# Fitting a nanobody to the helices of an effector-associated domain

A helical surface that mixes leucine, valine and alanine with glutamine and charged residues poses two chemical problems at once. A binder has to cover the nonpolar patches without leaving the polar groups between them short of partners. Here the surface belongs to an effector-associated domain 2-containing protein from *Amycolatopsis*, and the binder is a nanobody.

Target sequence: MDSPFFRLVNALDAVPCIAGQSSRDLVIGQLRPAISGAIRYHAQRRLQVIEILRACLDHQGGVQELLTILAELEGDSLPLRRLVETFCEVLPRMGG

Starting nanobody: EVQLVESGGGLVQAGGSLRLSCVASGITSDIDFYAWYRQPPGNERDWVATIYRDITFYADSVKGRFTVSRDNAKNTLYLQMNSLEPEDTATYYCWDAKNRIWGQGTLVTVSS

In silico complex, binder last:
Amino acid sequence: MDSPFFRLVNALDAVPCIAGQSSRDLVIGQLRPAISGAIRYHAQRRLQVIEILRACLDHQGGVQELLTILAELEGDSLPLRRLVETFCEVLPRMGG
Amino acid sequence: EVQLVESGGGLVQAGGSLRLSCVASGITSDIDFYAWYRQPPGNERDWVATIYRDITFYADSVKGRFTVSRDNAKNTLYLQMNSLEPEDTATYYCWDAKNRIWGQGTLVTVSS
């Protein structure tokens, strides 16, 4: 999976508070209503991660809001650092 | 309207140092998620360093040699570049991740 989007999906999927459904739902609920309302529910973890990422990318400041929430829940963790690094490497190439 | 203006580029001998500045105008809040990128001549723009909140991240090629920092009172992002190598020759850009806005760039040339 070399596409910029799927690199971000993989990095987000690795964050521990995304792994459990209840903590994932907490993350979704902390996003502003315009973003959280755009996230379709999926029981399968990877599909839900894709929806979270898509919604955050579609809204100005959405990625930053997601990272802030994850940092509040995870603290300074290696998976979170990897996610930020991946965003910086790929986000400028995704257009817009 | 947000604008980013880089400065501090120039010609330096290998082993030398430079400090780049990126001044953000039109911003009313702290520098929160900003990055430095560079574009070597004839190549793609590559990530260099990021500051997010108080955490810093570096590309492997610059780790230990470059330091990113900020001064919120001046709305300024800095890149301290030490032990410069000819491979560091590039136009350096500041990037605001929140607004997805690029600066105009500042040229750094490292001669051997």
């Amino acid at each position: 999976m070399d596409s910029p989007f799927f690199r971000l999906v993989n990095a987000l999927d690795a964050v521990p508070c995304i792994a459990g459904q209840s903590s994932r739902d907490l993350v979704i609920g902390q996003l502003r209503p315009a973003i959280s309302g755009a996230i379709r529910y999926h029981a399968q973890r990877r599909l839900q991660v894709i929806e979270i990422l898509r919604a955050c990318l579609d809204h100005q400041g959405g990625v930053q809001e997601l990272l802030t929430i994850l940092a509040e829940l995870e603290g300074d963790s290696l998976p979170l650092r990897r996610l930020v690094e991946t965003f910086c490497e790929v986000l400028p190439r995704m257009g817009g | 309207e947000v604008q980013l203006v880089e400065s501090g580029g120039g010609l330096v001998q290998a082993g030398g140092s430079l400090r780049l500045s990126c001044v953000a105008s039109g911003i009313t809040s702290d520098i929160d998620f900003y990055a430095w990128y560079r574009q070597p001549p004839g190549n793609e723009r590559d990530w260099v360093a990021t500051i997010y909140r108080d955490i810093t991240f570096y590309a492997d090629s610059v780790k230990g040699r470059f330091t990113v920092s900020r001064d919120n009172a001046k709305n300024t992002l800095y890149l301290q570049m030490n032990s410069l190598e000819p491979e560091d020759t590039a136009t350096y850009y500041c990037w605001d991740a929140k607004n997805r806005i690029w600066g105009q760039g500042t040229l750094v040339t490292v001669s051997s």

All structures and outcomes here are computed, and none rests on a binding measurement. Numbering is sequential along each chain and follows no antibody scheme. Each round mutates the working design, the best nanobody so far, and is compared with it.

## Round 1: F33V

F33, in the binder's CDR1, lies against target L67, V84 and C88. With valine there, the design comes out far behind in the prediction, and no reliable binding pose emerges. In this setting, the small side chain probably leaves too much of that nonpolar patch uncovered.

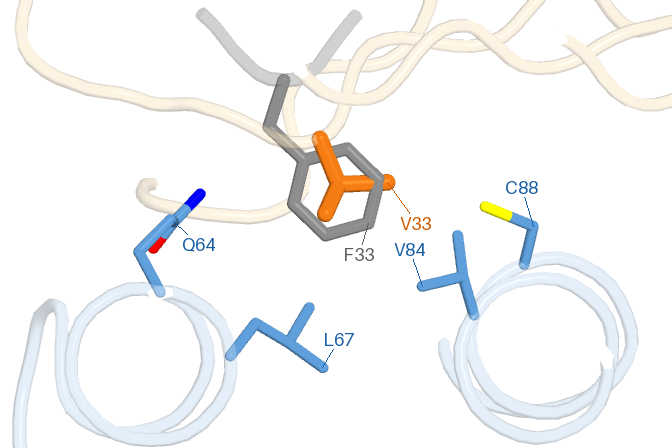
F33V near target Q64, L67, V84 and C88, with the old side chain in gray, the new one in orange and target residues in blue. Each close-up shows one of several predicted models, with close polar atoms joined by dashes; some don't hold up in repeat predictions, and the text doesn't count them.

## Round 2: N99L

In CDR3, N99 hydrogen-bonds to Q60 on a target loop. The prediction puts the leucine variant about level, so asparagine stays. Leucine rests against the same glutamine, and that packing may roughly repay the lost bond.

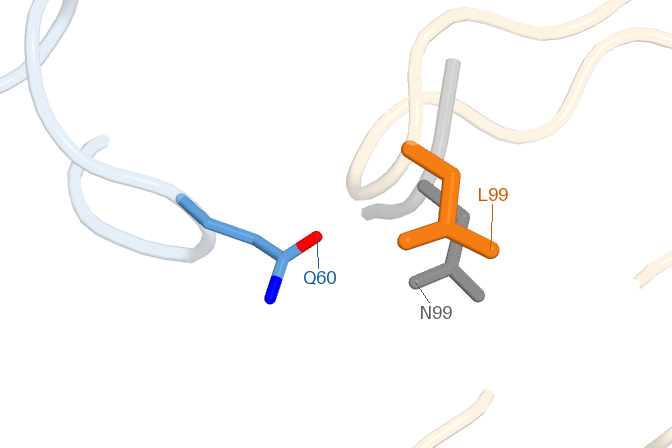
N99L beside target Q60.

## Round 3: F57W

The ring of F57, in CDR2, sits on target R81 and V84. Tryptophan comes out far behind, with no dependable pose predicted. Its fused rings may be too broad for the space, though there are no contacts to confirm this.

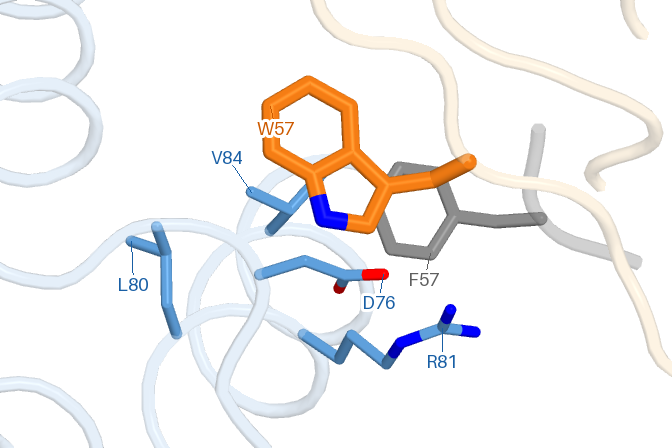
F57W with target D76, L80, R81 and V84.

## Round 4: F33L

Leucine now replaces the binder ring that covers target L67, V84 and C88. In the prediction it falls plainly behind. L33 touches Q64 instead of those three, which suggests that an aliphatic side chain alone cannot take over the ring's job.

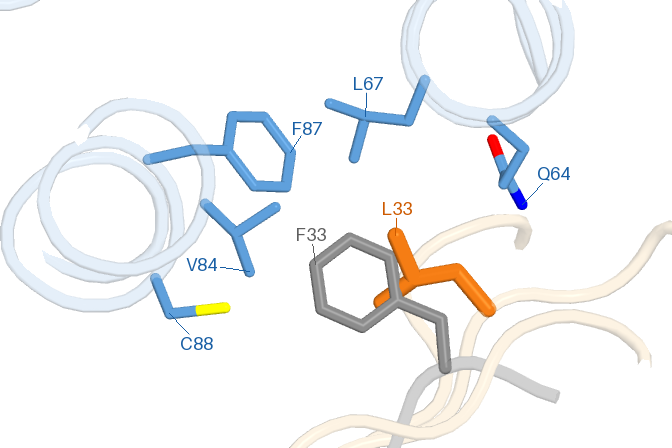
F33L with target Q64, L67, V84, F87 and C88.

## Round 5: D32V+F33V+Y52F+D54T

Binder D32 in CDR1 and D54 in CDR2 have no stable partners, while F33 covers its nonpolar patch. Y52, in CDR2, touches target L67 and hydrogen-bonds to the side chain and backbone of T68. Together the mutations come out ahead in the prediction and become the working design.

F52 spreads over target L67, T68, A71 and V84, and binder R53 reaches A71. The backbones of binder D30, V32 and V33 all hydrogen-bond to target Q64, with V32 also packing against it. T54 has no steady contact. Valine at 33 was costly alone, so context matters: perhaps F52 takes over the nonpolar patch while CDR1 settles around Q64. No single mutation can be given the credit.

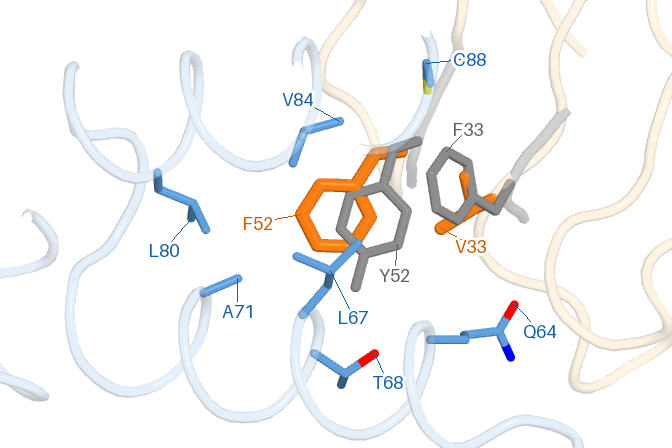
Y52F and F33V among target Q64, L67, T68, A71, L80, V84 and C88.

## Round 6: A97G

A97, in CDR3, has no lasting contact with the target. Glycine comes out ahead in the prediction and is carried forward. It makes no steady contact either, but binder R100 now reaches target G96. The benefit is presumably indirect, perhaps through greater backbone freedom in the loop.

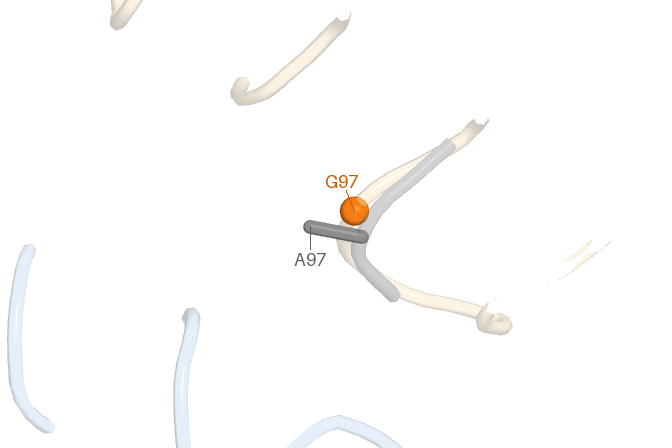
A97G, with no target residue close enough to draw.

## Round 7: T50G+F52V+I55P+G97S

In CDR2, T50 touches target C88, F52 covers L67, T68, A71 and V84, and I55 meets D76. Binder G97 has no partner. The prediction leaves this combination far behind.

G50 loses C88, V52 keeps only L67 and V84, and P55 shifts to A71. S97 gains hydrogen bonds to Q64 and touches F87, but binder K98 loses its backbone bond to G61, and binder K63 approaches the like-charged R81. Thinner CDR2 packing is one plausible cause among several.

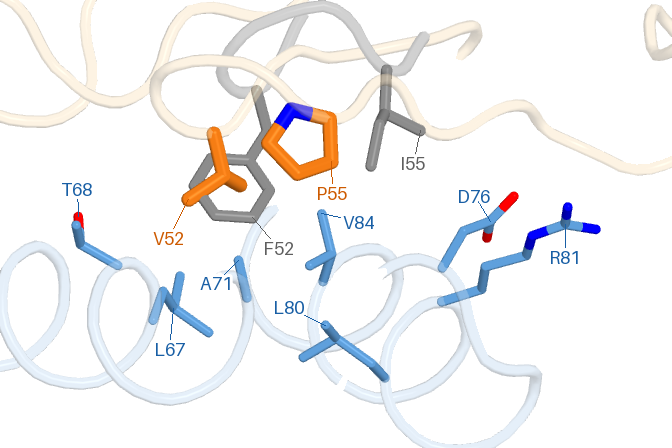
F52V and I55P with target L67, T68, A71, D76, L80, R81 and V84.

## Round 8: I31R

I31, in CDR1, only grazes target Q64. Arginine comes out behind in the prediction. R31 forms a salt bridge with target E72 and backbone hydrogen bonds to Q64 and T68, but binder D30 and V32 lose their bonds to Q64. The new pairing seems to cost the loop a better arrangement.

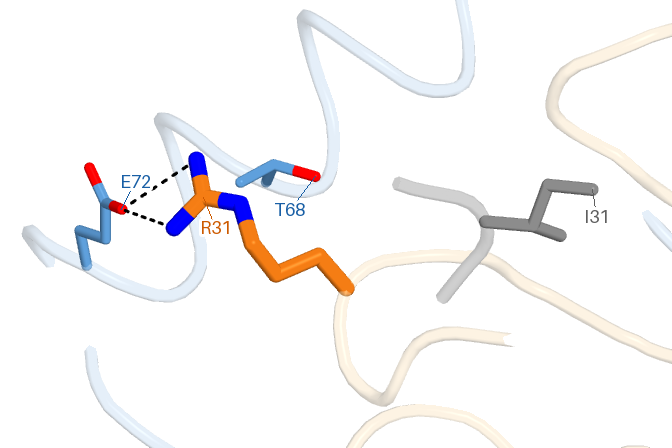
I31R with target T68 and E72, the old binder laid onto the new pose.

## Round 9: D30L+I31L+V33D+W95S

Binder D30 and V33 bond to target Q64 through their backbones, I31 brushes it, and W95 in CDR3 covers L91 and P92. The variant ends up far behind in the prediction, without a trustworthy pose. Placing a charge beside a nonpolar patch and removing a large ring could each be responsible.

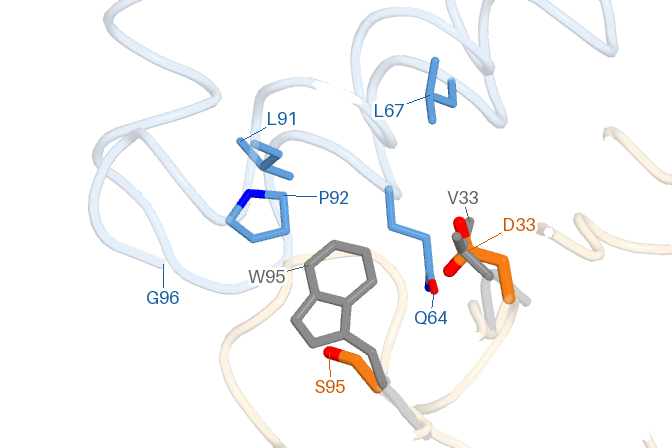
V33D and W95S with target Q64, L67, L91, P92 and G96, the variant laid onto the earlier design's pose.

## Round 10: V32F+I55F+N99S+R100K

Binder V32 engages target Q64, I55 touches D76, and N99 bonds to Q60. R100, in CDR3, bonds to the L57 backbone and lies along L91 and G96. This set comes out far behind in the prediction.

F55 keeps D76 and K100 keeps only the L57 bond, while S99 hardly reaches Q60. F32 has no stable contact, and all three CDR1 backbone bonds to Q64 disappear. The bulky ring may displace that loop, although it is not tested alone.

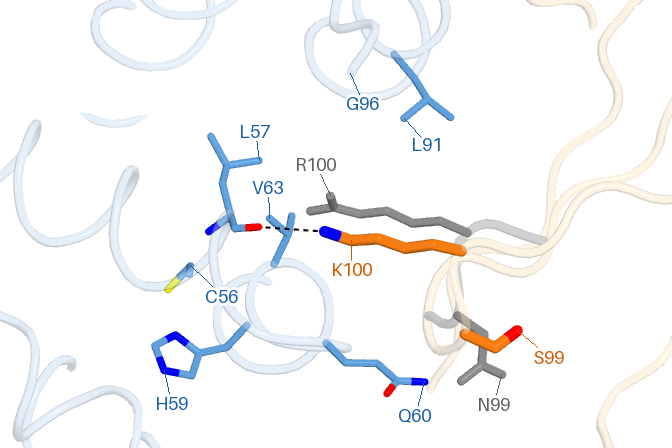
R100K and N99S with target C56, L57, H59, Q60, V63, L91 and G96.

## Round 11: T56I

The backbone of T56, in CDR2, hydrogen-bonds to target R81. Isoleucine puts the design far behind in the prediction. That bond vanishes, as does the salt bridge from framework E44 to target R93. Since isoleucine offers the same backbone groups, the threonine side chain may help hold the local conformation.

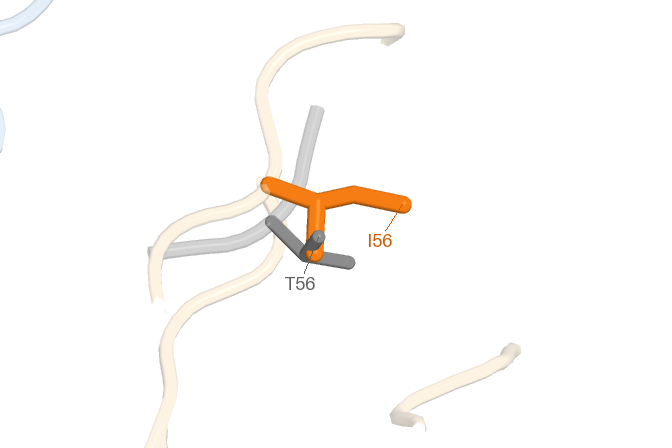
T56I, with no target residue near enough to show.

## Round 12: V33T+T50A+K98R+N99T

Binder V33 bonds to target Q64, T50 touches C88, and N99 bonds to Q60. K98, in CDR3, packs against G61 and Q64 and pairs backbones with G61. The predicted result is about even, and the working design stands.

T33 adds a side-chain bond to Q64, and binder I31 gains T68. However, A50, R98 and T99 make only glancing contacts, and binder D30 and V32 release Q64. Gains and losses may cancel.

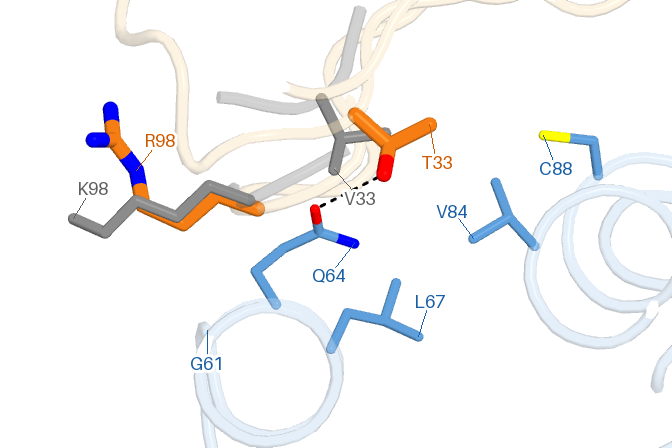
V33T and K98R with target G61, Q64, L67, V84 and C88.

## Round 13: V33I+T50A+F52R+I55F

These mutations alter the binder's contacts with target Q64 (from V33), C88 (from T50), the patch around L67 (from F52) and D76 (from I55). Far behind is where the prediction places them. I33 trades Q64 for L67 and F55 keeps D76, but A50 and R52 only skim the target. Losing the ring's packing is a likely contributor.

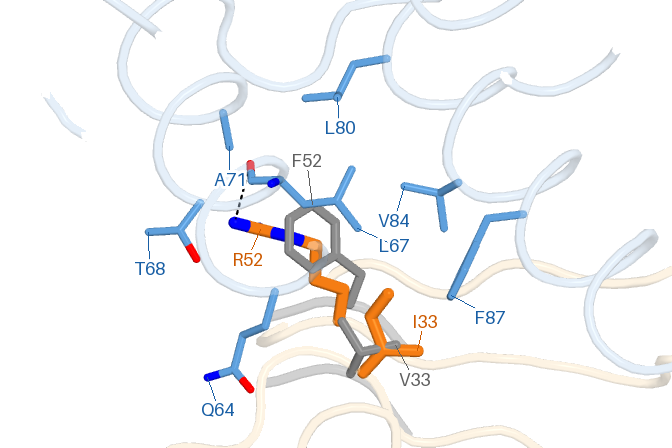
F52R and V33I with target Q64, L67, T68, A71, L80, V84 and F87.

## Round 14: D30S+V32I+F52R+R100K

Binder D30 and V32 hold target Q64, F52 covers its patch, and R100 spans L57, L91 and G96. The variant comes out far behind, and the prediction cannot place it with confidence. Arginine at 52 is again a suspect, but all three CDRs change at once.

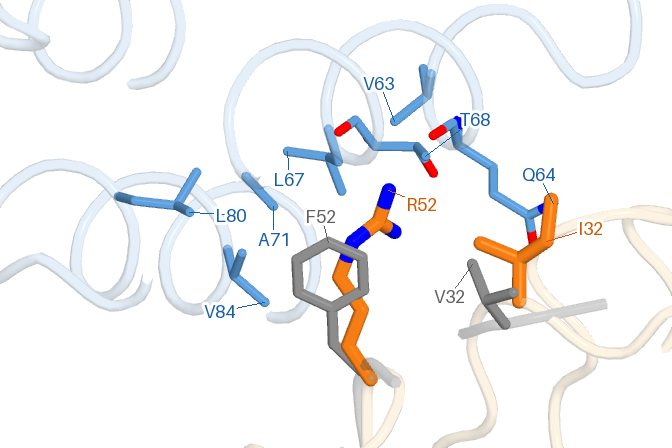
F52R and V32I with target V63, Q64, L67, T68, A71, L80 and V84, the variant laid onto the earlier design's pose.

## Round 15: F52T

Here the only change is to the binder ring lying on target L67, T68, A71 and V84. Threonine falls far behind in the prediction. It makes no stable contact, and binder F57 loses its contact with target E85. A short, polar side chain apparently cannot span this patch.

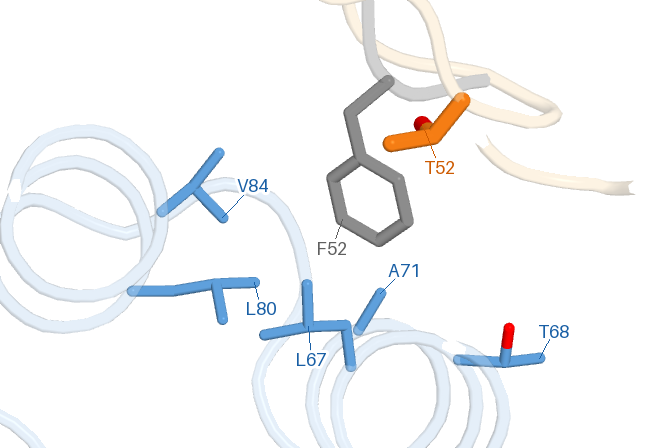
F52T facing target L67, T68, A71, L80 and V84.

## Round 16: F57R

In the working design, F57 rests on target R81, V84 and E85. The prediction has arginine coming out behind. R57 makes a salt bridge with E85, but gives up V84 and sits close to the positive R81. CDR1 also rearranges, with I31 bonding to Q64 in place of D30 and V32. Repulsion and lost packing probably outweigh the ion pair.

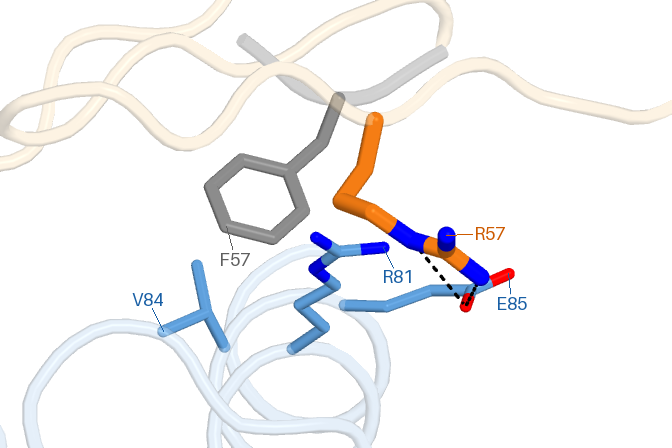
F57R with target R81, V84 and E85.

## Round 17: F52R

Arginine alone now replaces the binder ring over target L67, T68, A71 and V84. It comes out far behind in the prediction. R52 just brushes A71, D76 and V84, suggesting that length is no substitute for a flat nonpolar face. This mutation could by itself account for rounds 13 and 14.

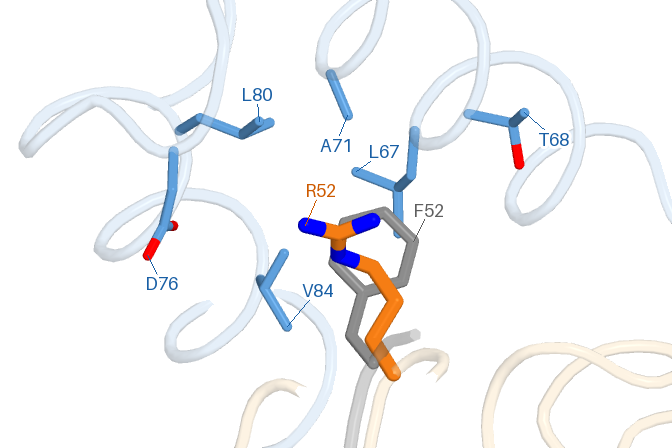
F52R with target L67, T68, A71, D76, L80 and V84.

## Round 18: F57Y

Tyrosine adds a hydroxyl to the binder ring on target R81, V84 and E85. The design comes out ahead in the prediction, and the mutation is kept.

Y57 retains all three contacts and shows no new hydrogen bond. Binder Y37 and W102 gain L91, W95 exchanges P92 for F87, and R100 releases L91 and G96. Similar shifts occur in losing variants, so the contacts do not explain the gain. The hydroxyl may simply suit the charged surroundings.

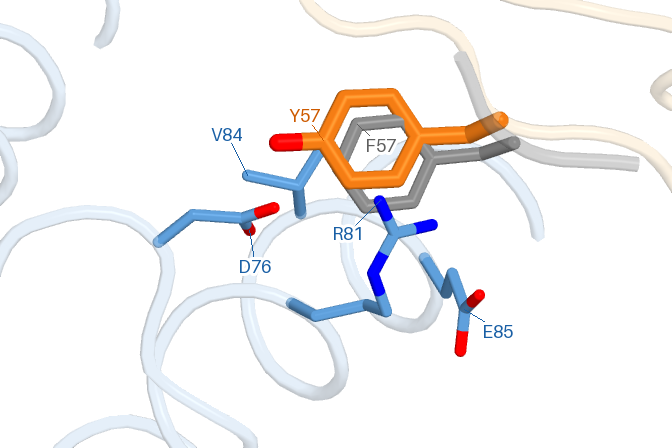
F57Y with target D76, R81, V84 and E85.

## What this target wants from a binder

The best design carries D32V+F33V+Y52F+D54T+A97G+F57Y. It comes out far ahead of the start in the prediction, with a confidently modelled interface.

Final nanobody: EVQLVESGGGLVQAGGSLRLSCVASGITSDIVVYAWYRQPPGNERDWVATIFRTITYYADSVKGRFTVSRDNAKNTLYLQMNSLEPEDTATYYCWDGKNRIWGQGTLVTVSS

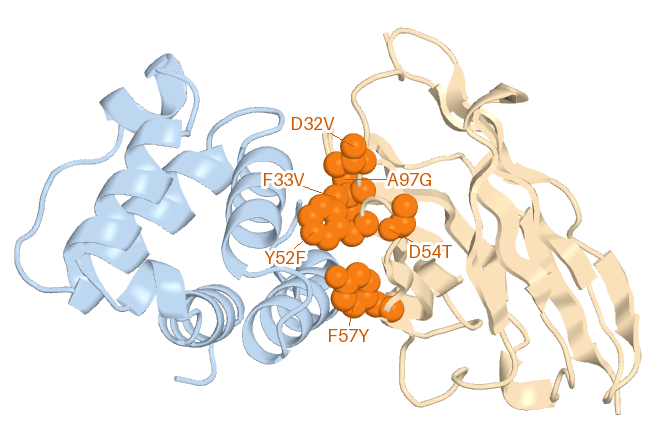
The final complex, with the target in pale blue, the binder in pale orange and side chains that differ from the start as orange spheres.

The predictions favor two aromatic rings in CDR2: phenylalanine at 52 over target L67, T68, A71 and V84, and tyrosine at 57 across R81, V84 and E85. Between them, they favor threonine at 56, whose backbone bonds to R81. In CDR1 they favor a backbone that gathers around target Q64, with valines at 32 and 33, though these are supported only as part of a combination. In CDR3, glycine is preferred to alanine at 97, and position 99 tolerates leucine.

The rest of the modelled interface is less well tested. Binder Y37, W47, W95 and W102 cover the target helix from E85 to P92, while binder D46 and R53 form salt bridges with target R93 and E72.

The predictions argue against short or charged side chains at 52, tryptophan or arginine at 57, isoleucine at 56, and shrinking F33 on its own. They also discourage adding a salt bridge at the expense of existing packing or backbone bonds, a trade that comes out behind at both 31 and 57.